Substitutions in a nanobody designed against a bacterial tetratricopeptide repeat protein

The target was a bacterial tetratricopeptide repeat protein, or possibly one domain of it, with the sequence: MNFEAFTNSLSQAVPSKELSVYLQSLWYDGKGDWNKAHTIIQDMEDETGSWIHAYLHRKEGDKWNANYWYTRASKSMPHYDLEQEWEEIVKALL

The starting nanobody, numbered sequentially along its chain, was: QVQLQESGGGLVQPGGSLRLSCAASGTSSSIFAMGWYRQAPGKERELVASIYTRYATSYAESVEGRFTISRDNVKNTLYLQMNSLKPEDTAMYYCRDESSKSWGQGTQVTVSS

This is the structural model for those sequences.
Amino acid sequence: MNFEAFTNSLSQAVPSKELSVYLQSLWYDGKGDWNKAHTIIQDMEDETGSWIHAYLHRKEGDKWNANYWYTRASKSMPHYDLEQEWEEIVKALL
Amino acid sequence: QVQLQESGGGLVQPGGSLRLSCAASGTSSSIFAMGWYRQAPGKERELVASIYTRYATSYAESVEGRFTISRDNVKNTLYLQMNSLKPEDTAMYYCRDESSKSWGQGTQVTVSS
Repeated sequence: MNFEAFTNSLSQAVPSKELSVYLQSLWYDGKGDWNKAHTIIQDMEDETGSWIHAYLHRKEGDKWNANYWYTRASKSMPHYDLEQEWEEIVKALL
Repeated sequence: QVQLQESGGGLVQPGGSLRLSCAASGTSSSIFAMGWYRQAPGKERELVASIYTRYATSYAESVEGRFTISRDNVKNTLYLQMNSLKPEDTAMYYCRDESSKSWGQGTQVTVSS
């Protein structure tokens, strides 16, 4: 599925079962359900899980915790907006 | 806690236009997934338009092609442009932040000759 199809799916009630656990987390965040997004990803400690985890903490304003997870993802906190980062992560995982 | 304040409602003739605004304030939560809802007297509140990302919007069938949802992330403001208004669009209009499930107080739109 491409980025347009992924974003269009946000109008649906649930994510496609074909999506990876990472993309399901980002799907719920895009839908406005931060808590579900965080619950899905919170125990994932690989670089991809850490990147999403960092993004979610940046979104809630917890920059100290966000920096911890960006470091584990081998990244630094972006200077561009949250919606652009969401798009970047989704595109990297599609 | 996000606080939402709608404005821009009023009395307009059929075929006219209005632009509703919803200013978001409060905590540092960014507006991301938002919706416009409306409630006519004696009816349940219904979804009119949603915006999930700058790329993804959806509309109720009754307003598609006439209404446009948008947002300004710098001003933290959600908009609803309403064109070709009909008497059946008469309702109290509410914005909602889908993340916090917060509602505004509403703005009245009345379409009457």

All structures here were modeled, and every effect on binding is a prediction from them rather than a measurement.

Variant 1 introduced E98Y, S99F and K101G into CDR3 of the starting nanobody, and computed binding went up. Binder S99 had hydrogen-bonded to the backbone of target G32, whereas F99 lay against target W34, K59 and E60. A phenyl ring suits a surface formed by a tryptophan and the aliphatic parts of long side chains, so this was a plausible source of the gain, although it was not tested alone. Binder position 98 only grazed the target before and after, and position 101 made no lasting contact. Despite losing some CDR2 contacts, this variant became the template, the design on which further substitutions were made.

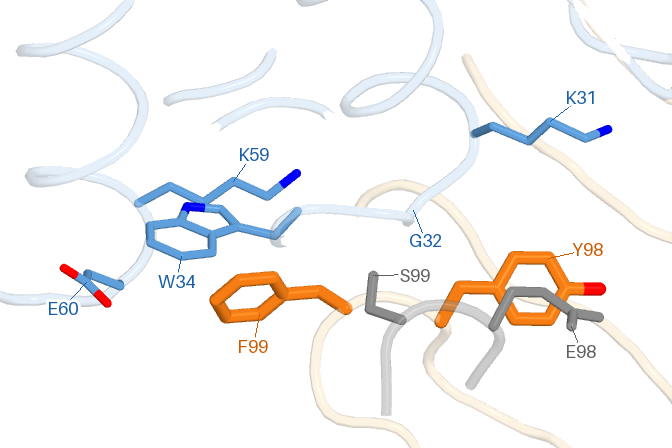
Binder S99F and E98Y beside target K31, G32, W34, K59 and E60, with old side chains in gray, new ones in orange and target residues in blue. Only one of the repeated predictions is pictured each time, with dashes for its possible hydrogen bonds; the text goes by what most predictions agree on, which may be fewer bonds.

Variant 2 carried A33S in CDR1 and S58E in CDR2, which raised computed binding. Binder A33 had only brushed target G30, K31 and G32, but the serine hydroxyl could reach a backbone partner, and S33 hydrogen-bonded to target G30. The longer binder E58 rested on target S11, which S58 had hardly reached. Binder F32 left target G30 and picked up K59, while binder R54 regained its packing on target E83 and binder Y55 its hydrogen bond to target E87. Either substitution could have contributed, and both were kept in the new template.

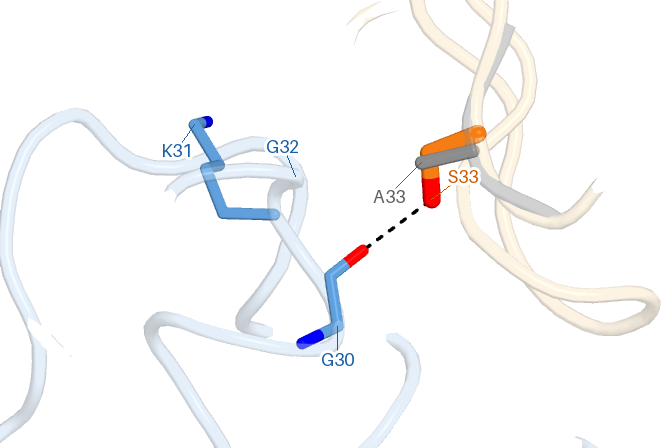
Binder A33S beside target G30, K31 and G32.

Variant 3 combined S33D with Y52F in CDR2. Computed binding fell sharply, and the nanobody could not be placed reliably on the target. In the template, binder S33 bonded to the target G30 backbone and binder Y52 lay across target L10, S11 and K31. Aspartate cannot normally donate a hydrogen bond, and phenylalanine lacks the tyrosine hydroxyl, so either change might have disturbed this patch. The template was retained.

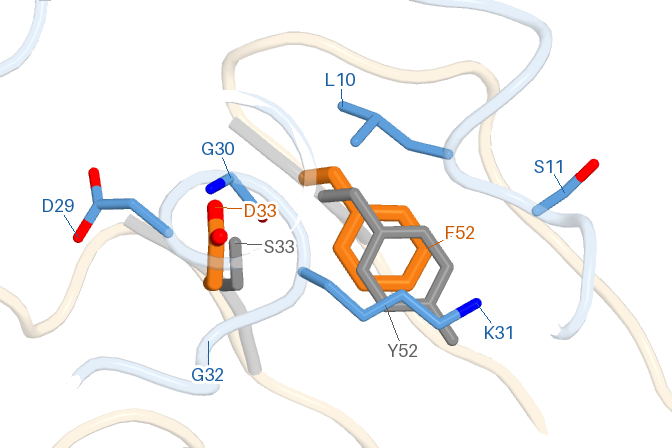
Binder Y52F and S33D, overlaid on the template pose, near target L10, S11 and D29 to G32.

Variant 4 placed Y52L, Y55Q and A56P in CDR2, and computed binding dropped steeply. No dependable binding mode remained. Binder Y55 had covered target F3, T7, W86 and E87 and hydrogen-bonded to E87. Glutamine and leucine probably could not replace the broad faces of the two tyrosines, and proline may have strained the loop at a position that had only skimmed target T7 and L10. None was kept.

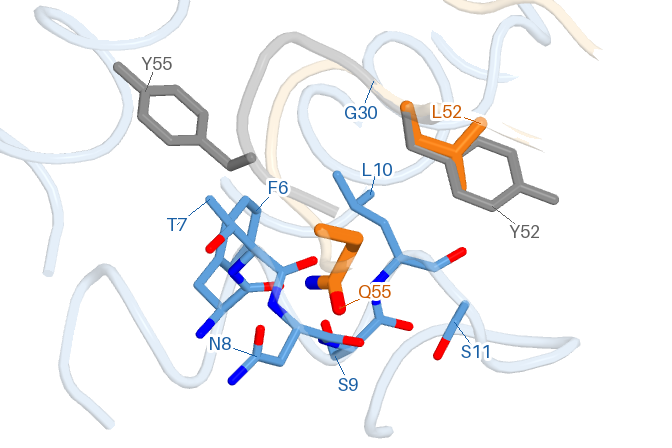
Binder Y55Q and Y52L, overlaid on the template pose, near target F6 to S11 and G30.

In variant 5, Y52R, T53I and Y55S sent computed binding far down and left the complex uncertain. Binder T53 had fitted against target G30 and W86, where isoleucine would add bulk. Arginine at binder position 52 would bring a positive charge near target K31, and serine at 55 would leave much of the tyrosine's site empty. These possible causes could not be separated, and the template stood.

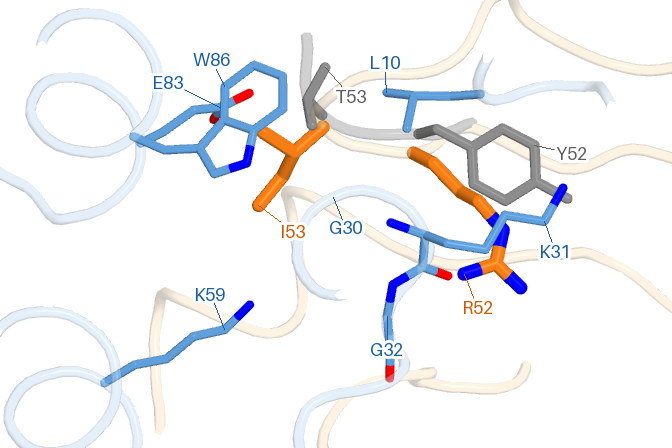
Binder T53I and Y52R, overlaid on the template pose, near target L10, G30, K31, K59, E83 and W86.

Variant 6 made S29T, E58D and Y98R, one in each CDR, and computed binding went down by a large margin. The new binder residues kept their predecessors' contacts: T29 grazed target L82, D58 met target S11 and R98 lay on target G32. Binder Y55 lost touch with target T7. Repulsion between binder R98 and nearby target K31 was conceivable, but the contacts did not account for so large a decline. The variant was dropped.

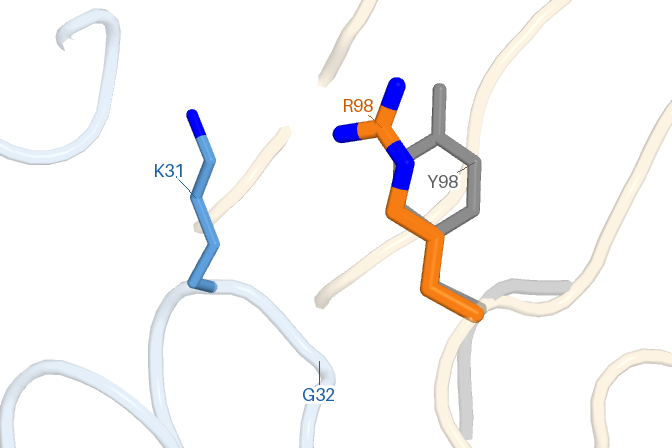
Binder Y98R beside target K31 and G32.

With F32A in CDR1 and Y55T in CDR2, variant 7 showed a large fall in computed binding. The modeling did not settle on a complex. Binder F32 had packed against target K59 and E83, and binder Y55 against the patch around target F3 and W86. Replacing both rings with short side chains presumably removed too much contact surface. The template was unchanged.

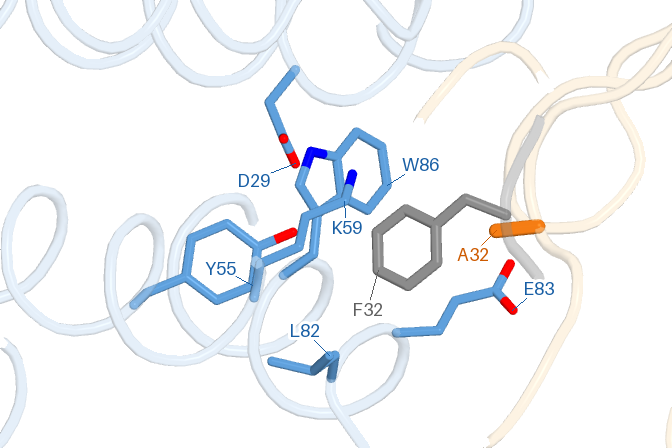
Binder F32A, overlaid on the template pose, near target D29, Y55, K59, L82, E83 and W86.

Variant 8 paired F32L with Y52G, and computed binding again went down heavily, with no trustworthy placement. Leucine kept binder position 32 hydrophobic but offered no flat ring to target K59 and E83. Glycine removed the whole side chain that had spanned target L10, S11 and K31, and may also have loosened CDR2. Neither substitution was carried forward.

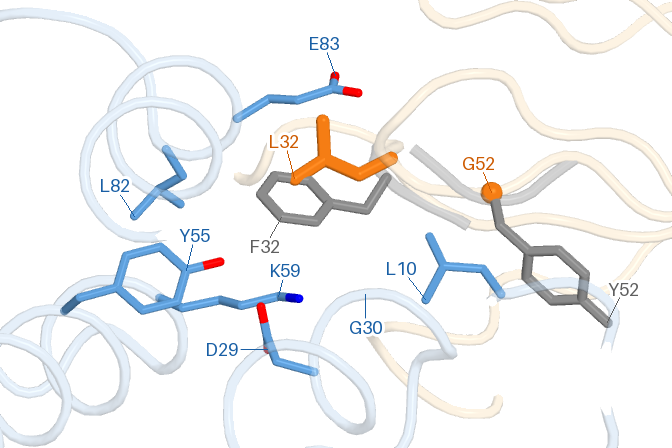
Binder F32L and Y52G, overlaid on the template pose, near target L10, D29, G30, Y55, K59, L82 and E83.

Y52N, Y55N and E58L, all in CDR2, made up variant 9 and greatly lowered computed binding. Its position on the target was unresolved. Asparagine can form hydrogen bonds, but it was probably too short and polar to cover target L10, F3 and W86 as the binder tyrosines had. Leucine at binder position 58 also put a nonpolar group where glutamate had met target S11. The template remained.

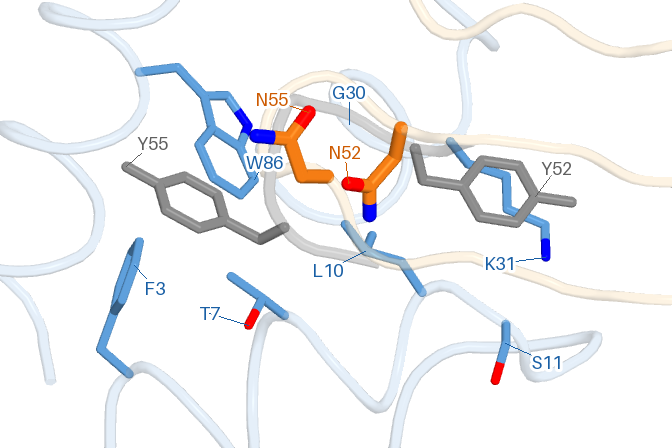
Binder Y52N and Y55N, overlaid on the template pose, near target F3, T7, L10, S11, G30, K31 and W86.

Variant 10 contained F32L, Y55F and Y98Q, and its computed binding was far lower. Binder L32 still met target E83 but no longer K59, and binder Q98 only grazed target K31 and G32. Binder F55 kept no stable contact despite retaining a ring, suggesting that the tyrosine hydroxyl had helped seat this residue. New hydrogen bonds from binder S33, Y52 and T53 to target G32, K31 and G30, respectively, evidently did not compensate. The variant was set aside.

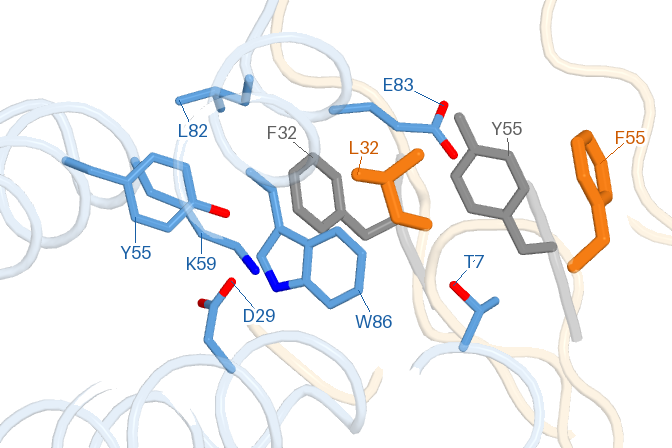
Binder F32L and Y55F near target T7, D29, Y55, K59, L82, E83 and W86.

Variant 11 introduced S33R, R54L and Y55G. Computed binding went down severely, and no credible complex emerged. Binder R54 had formed salt bridges with target D81 and E83, which leucine cannot do. Glycine stripped away the neighboring binder tyrosine, and arginine at binder position 33 was probably too large for the serine's place against target G30. The template was kept.

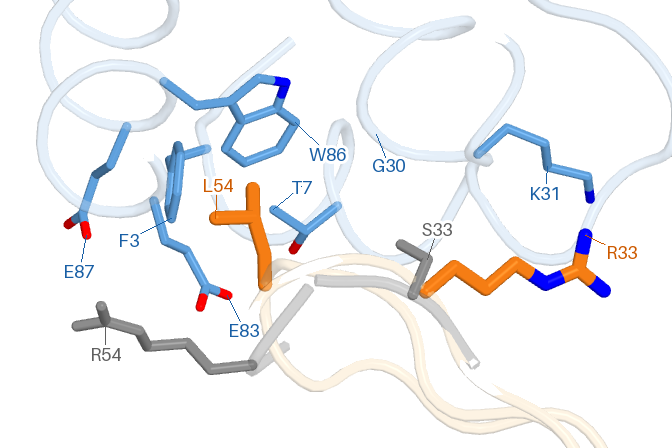
Binder R54L and S33R, overlaid on the template pose, near target F3, T7, G30, K31, E83, W86 and E87.

For variant 12, with F32Y, T53A and A56Y, computed binding declined steeply and the docking was unreliable. Binder position 32 gained a hydroxyl near target K59 and E83, while position 53 lost part of the side chain that had met target G30 and W86. A tyrosine at binder position 56, where alanine had just reached target T7 and L10, may have crowded the interface. None was adopted.

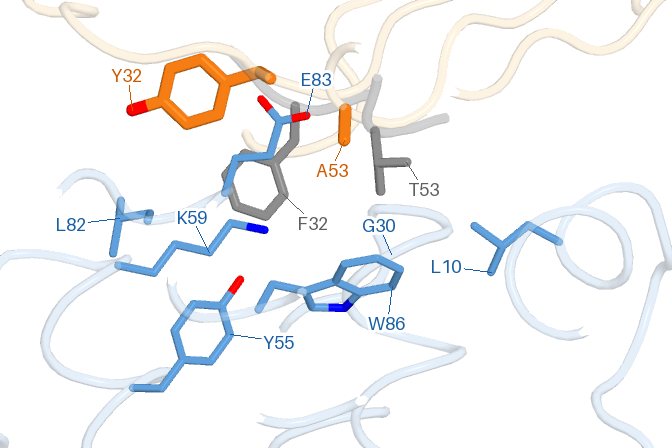
Binder F32Y and T53A near target L10, G30, Y55, K59, L82, E83 and W86.

Variant 13 added S30T and I31L in CDR1 and S100T in CDR3, and computed binding rose. Binder S30 had scarcely reached target L82, whereas T30 packed against target K59, joining binder F32 and F99 around that lysine. The extra methyl group of threonine may have favored contact with its aliphatic stem. Binder positions 31 and 100 made no persistent contact before or after, though indirect effects on the loops could not be excluded. All three entered the template.

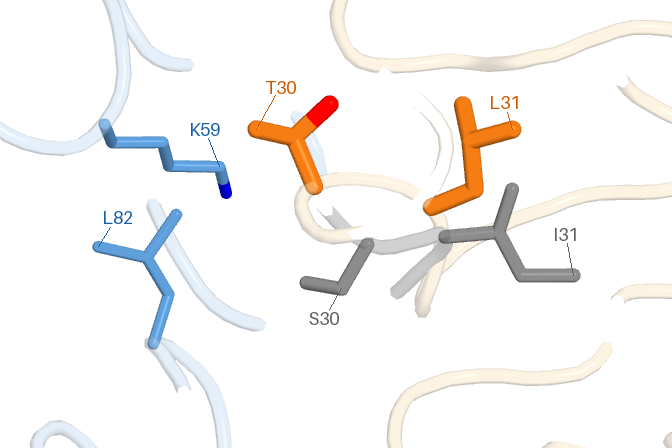
Binder S30T and I31L near target K59 and L82.

Variant 14 applied S28G, T30S and F99Y to this template, bringing a large drop in computed binding. Returning binder position 30 to serine removed its contact with target K59. Binder Y99 still lay on target W34 and K59 but lost E60, and binder Y98 came away from target G32. The added hydroxyl may have shifted CDR3, while binder position 28 stayed out of contact. The template was left as it was.

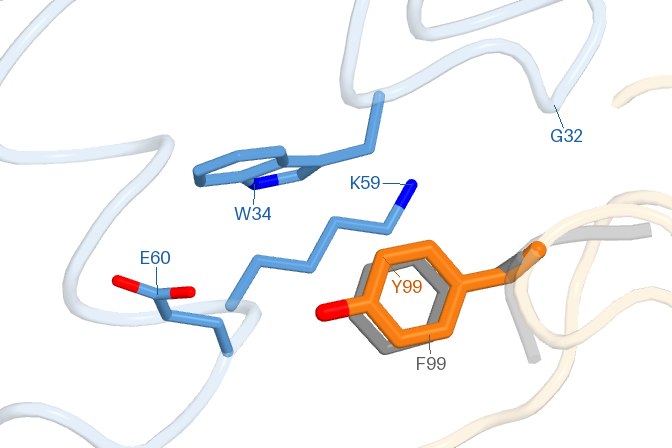
Binder F99Y beside target G32, W34, K59 and E60.

In variant 15, S33K, Y52W and F99Y drove computed binding far down, leaving no well-defined complex. Each enlarged a binder residue already in contact: S33 at target G30, Y52 at target L10, S11 and K31, and F99 at target W34, K59 and E60. Crowding was a plausible cause, as was the new positive charge near target K31. These substitutions were discarded.

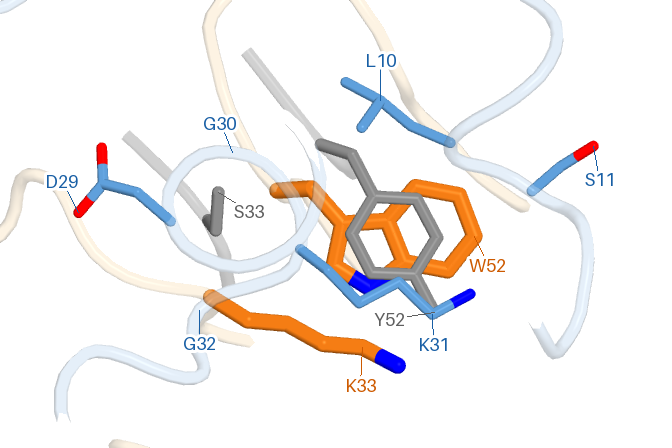
Binder Y52W and S33K near target L10, S11 and D29 to G32.

Variant 16 combined F32Y, S33R and Y52R, and computed binding was much reduced. No binding mode could be assigned with confidence. Both arginines would sit near target K31, in place of the binder serine's hydrogen bond and the binder tyrosine's packing, so bulk and charge repulsion may have acted together. The effect of the added hydroxyl at binder position 32 could not be distinguished. The template was retained.

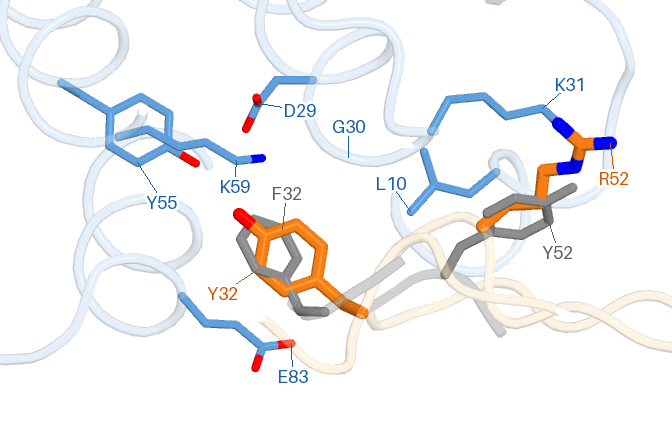
Binder F32Y and Y52R, overlaid on the template pose, near target L10, D29, G30, K31, Y55, K59 and E83.

Variant 17 carried Y52M and T57K in CDR2. Computed binding went down sharply, and the nanobody's placement was uncertain. Flexible methionine probably could not reproduce the fit of the tyrosine against target L10, S11 and K31. Binder T57 had only brushed target S11, so its contacts said little about the lysine's effect. Neither was kept.

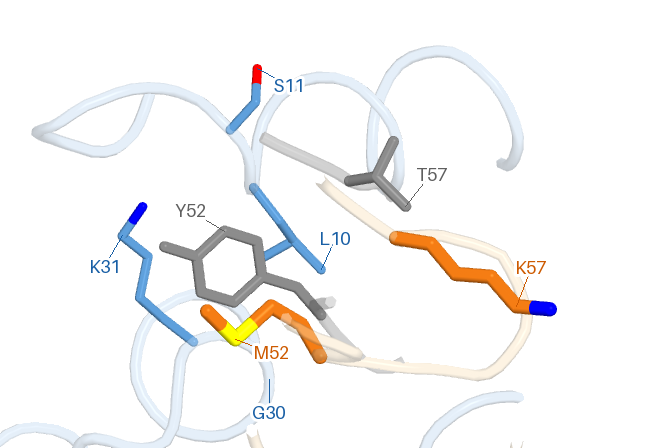
Binder Y52M and T57K near target L10, S11, G30 and K31.

Variant 13 was therefore the best design overall, with a confidently modeled interface and computed binding far above that of the starting nanobody. It carried S30T, I31L, A33S, S58E, E98Y, S99F, S100T and K101G, giving the sequence: QVQLQESGGGLVQPGGSLRLSCAASGTSSTLFSMGWYRQAPGKERELVASIYTRYATEYAESVEGRFTISRDNVKNTLYLQMNSLKPEDTAMYYCRDYFTGSWGQGTQVTVSS

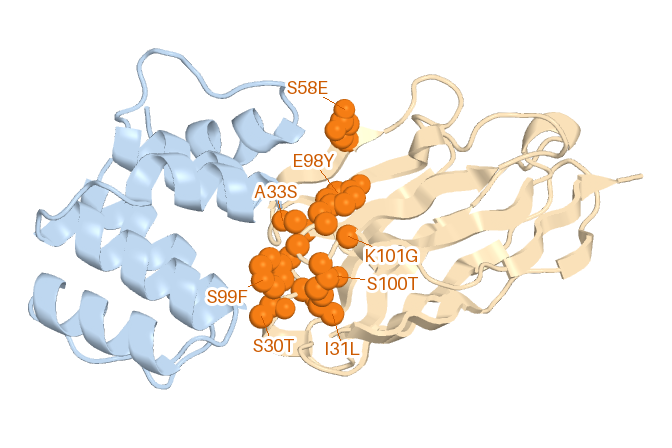
The final complex, with the target in pale blue, the binder in pale orange and side chains that differ from the start as orange spheres.

The predictions favored aromatic side chains across this largely helical site: binder F32 on target K59 and E83, binder Y52 on target L10, S11 and K31, binder Y55 on target F3, T7 and E87, and binder F99 on target W34, K59 and E60. Binder Y98 added contact with the loop at target G32. Small hydroxyl-bearing residues suited the spaces between, with binder T30 against target K59, binder S33 bonded to the target G30 backbone, and binder T53 against target G30 and W86. Positive charge suited the acidic patch, where binder R54 paired with target E83 and E87, and framework R71 with target E83.

The predictions disfavored replacing binder F32, Y52 or Y55, even with other aromatics, and putting tyrosine at binder position 99. They also weighed against charged residues at binder position 33, arginine near target K31 and loss of the charge on binder R54. Because every variant carried more than one substitution, these preferences were inferred from combinations, and none was established for a single position alone.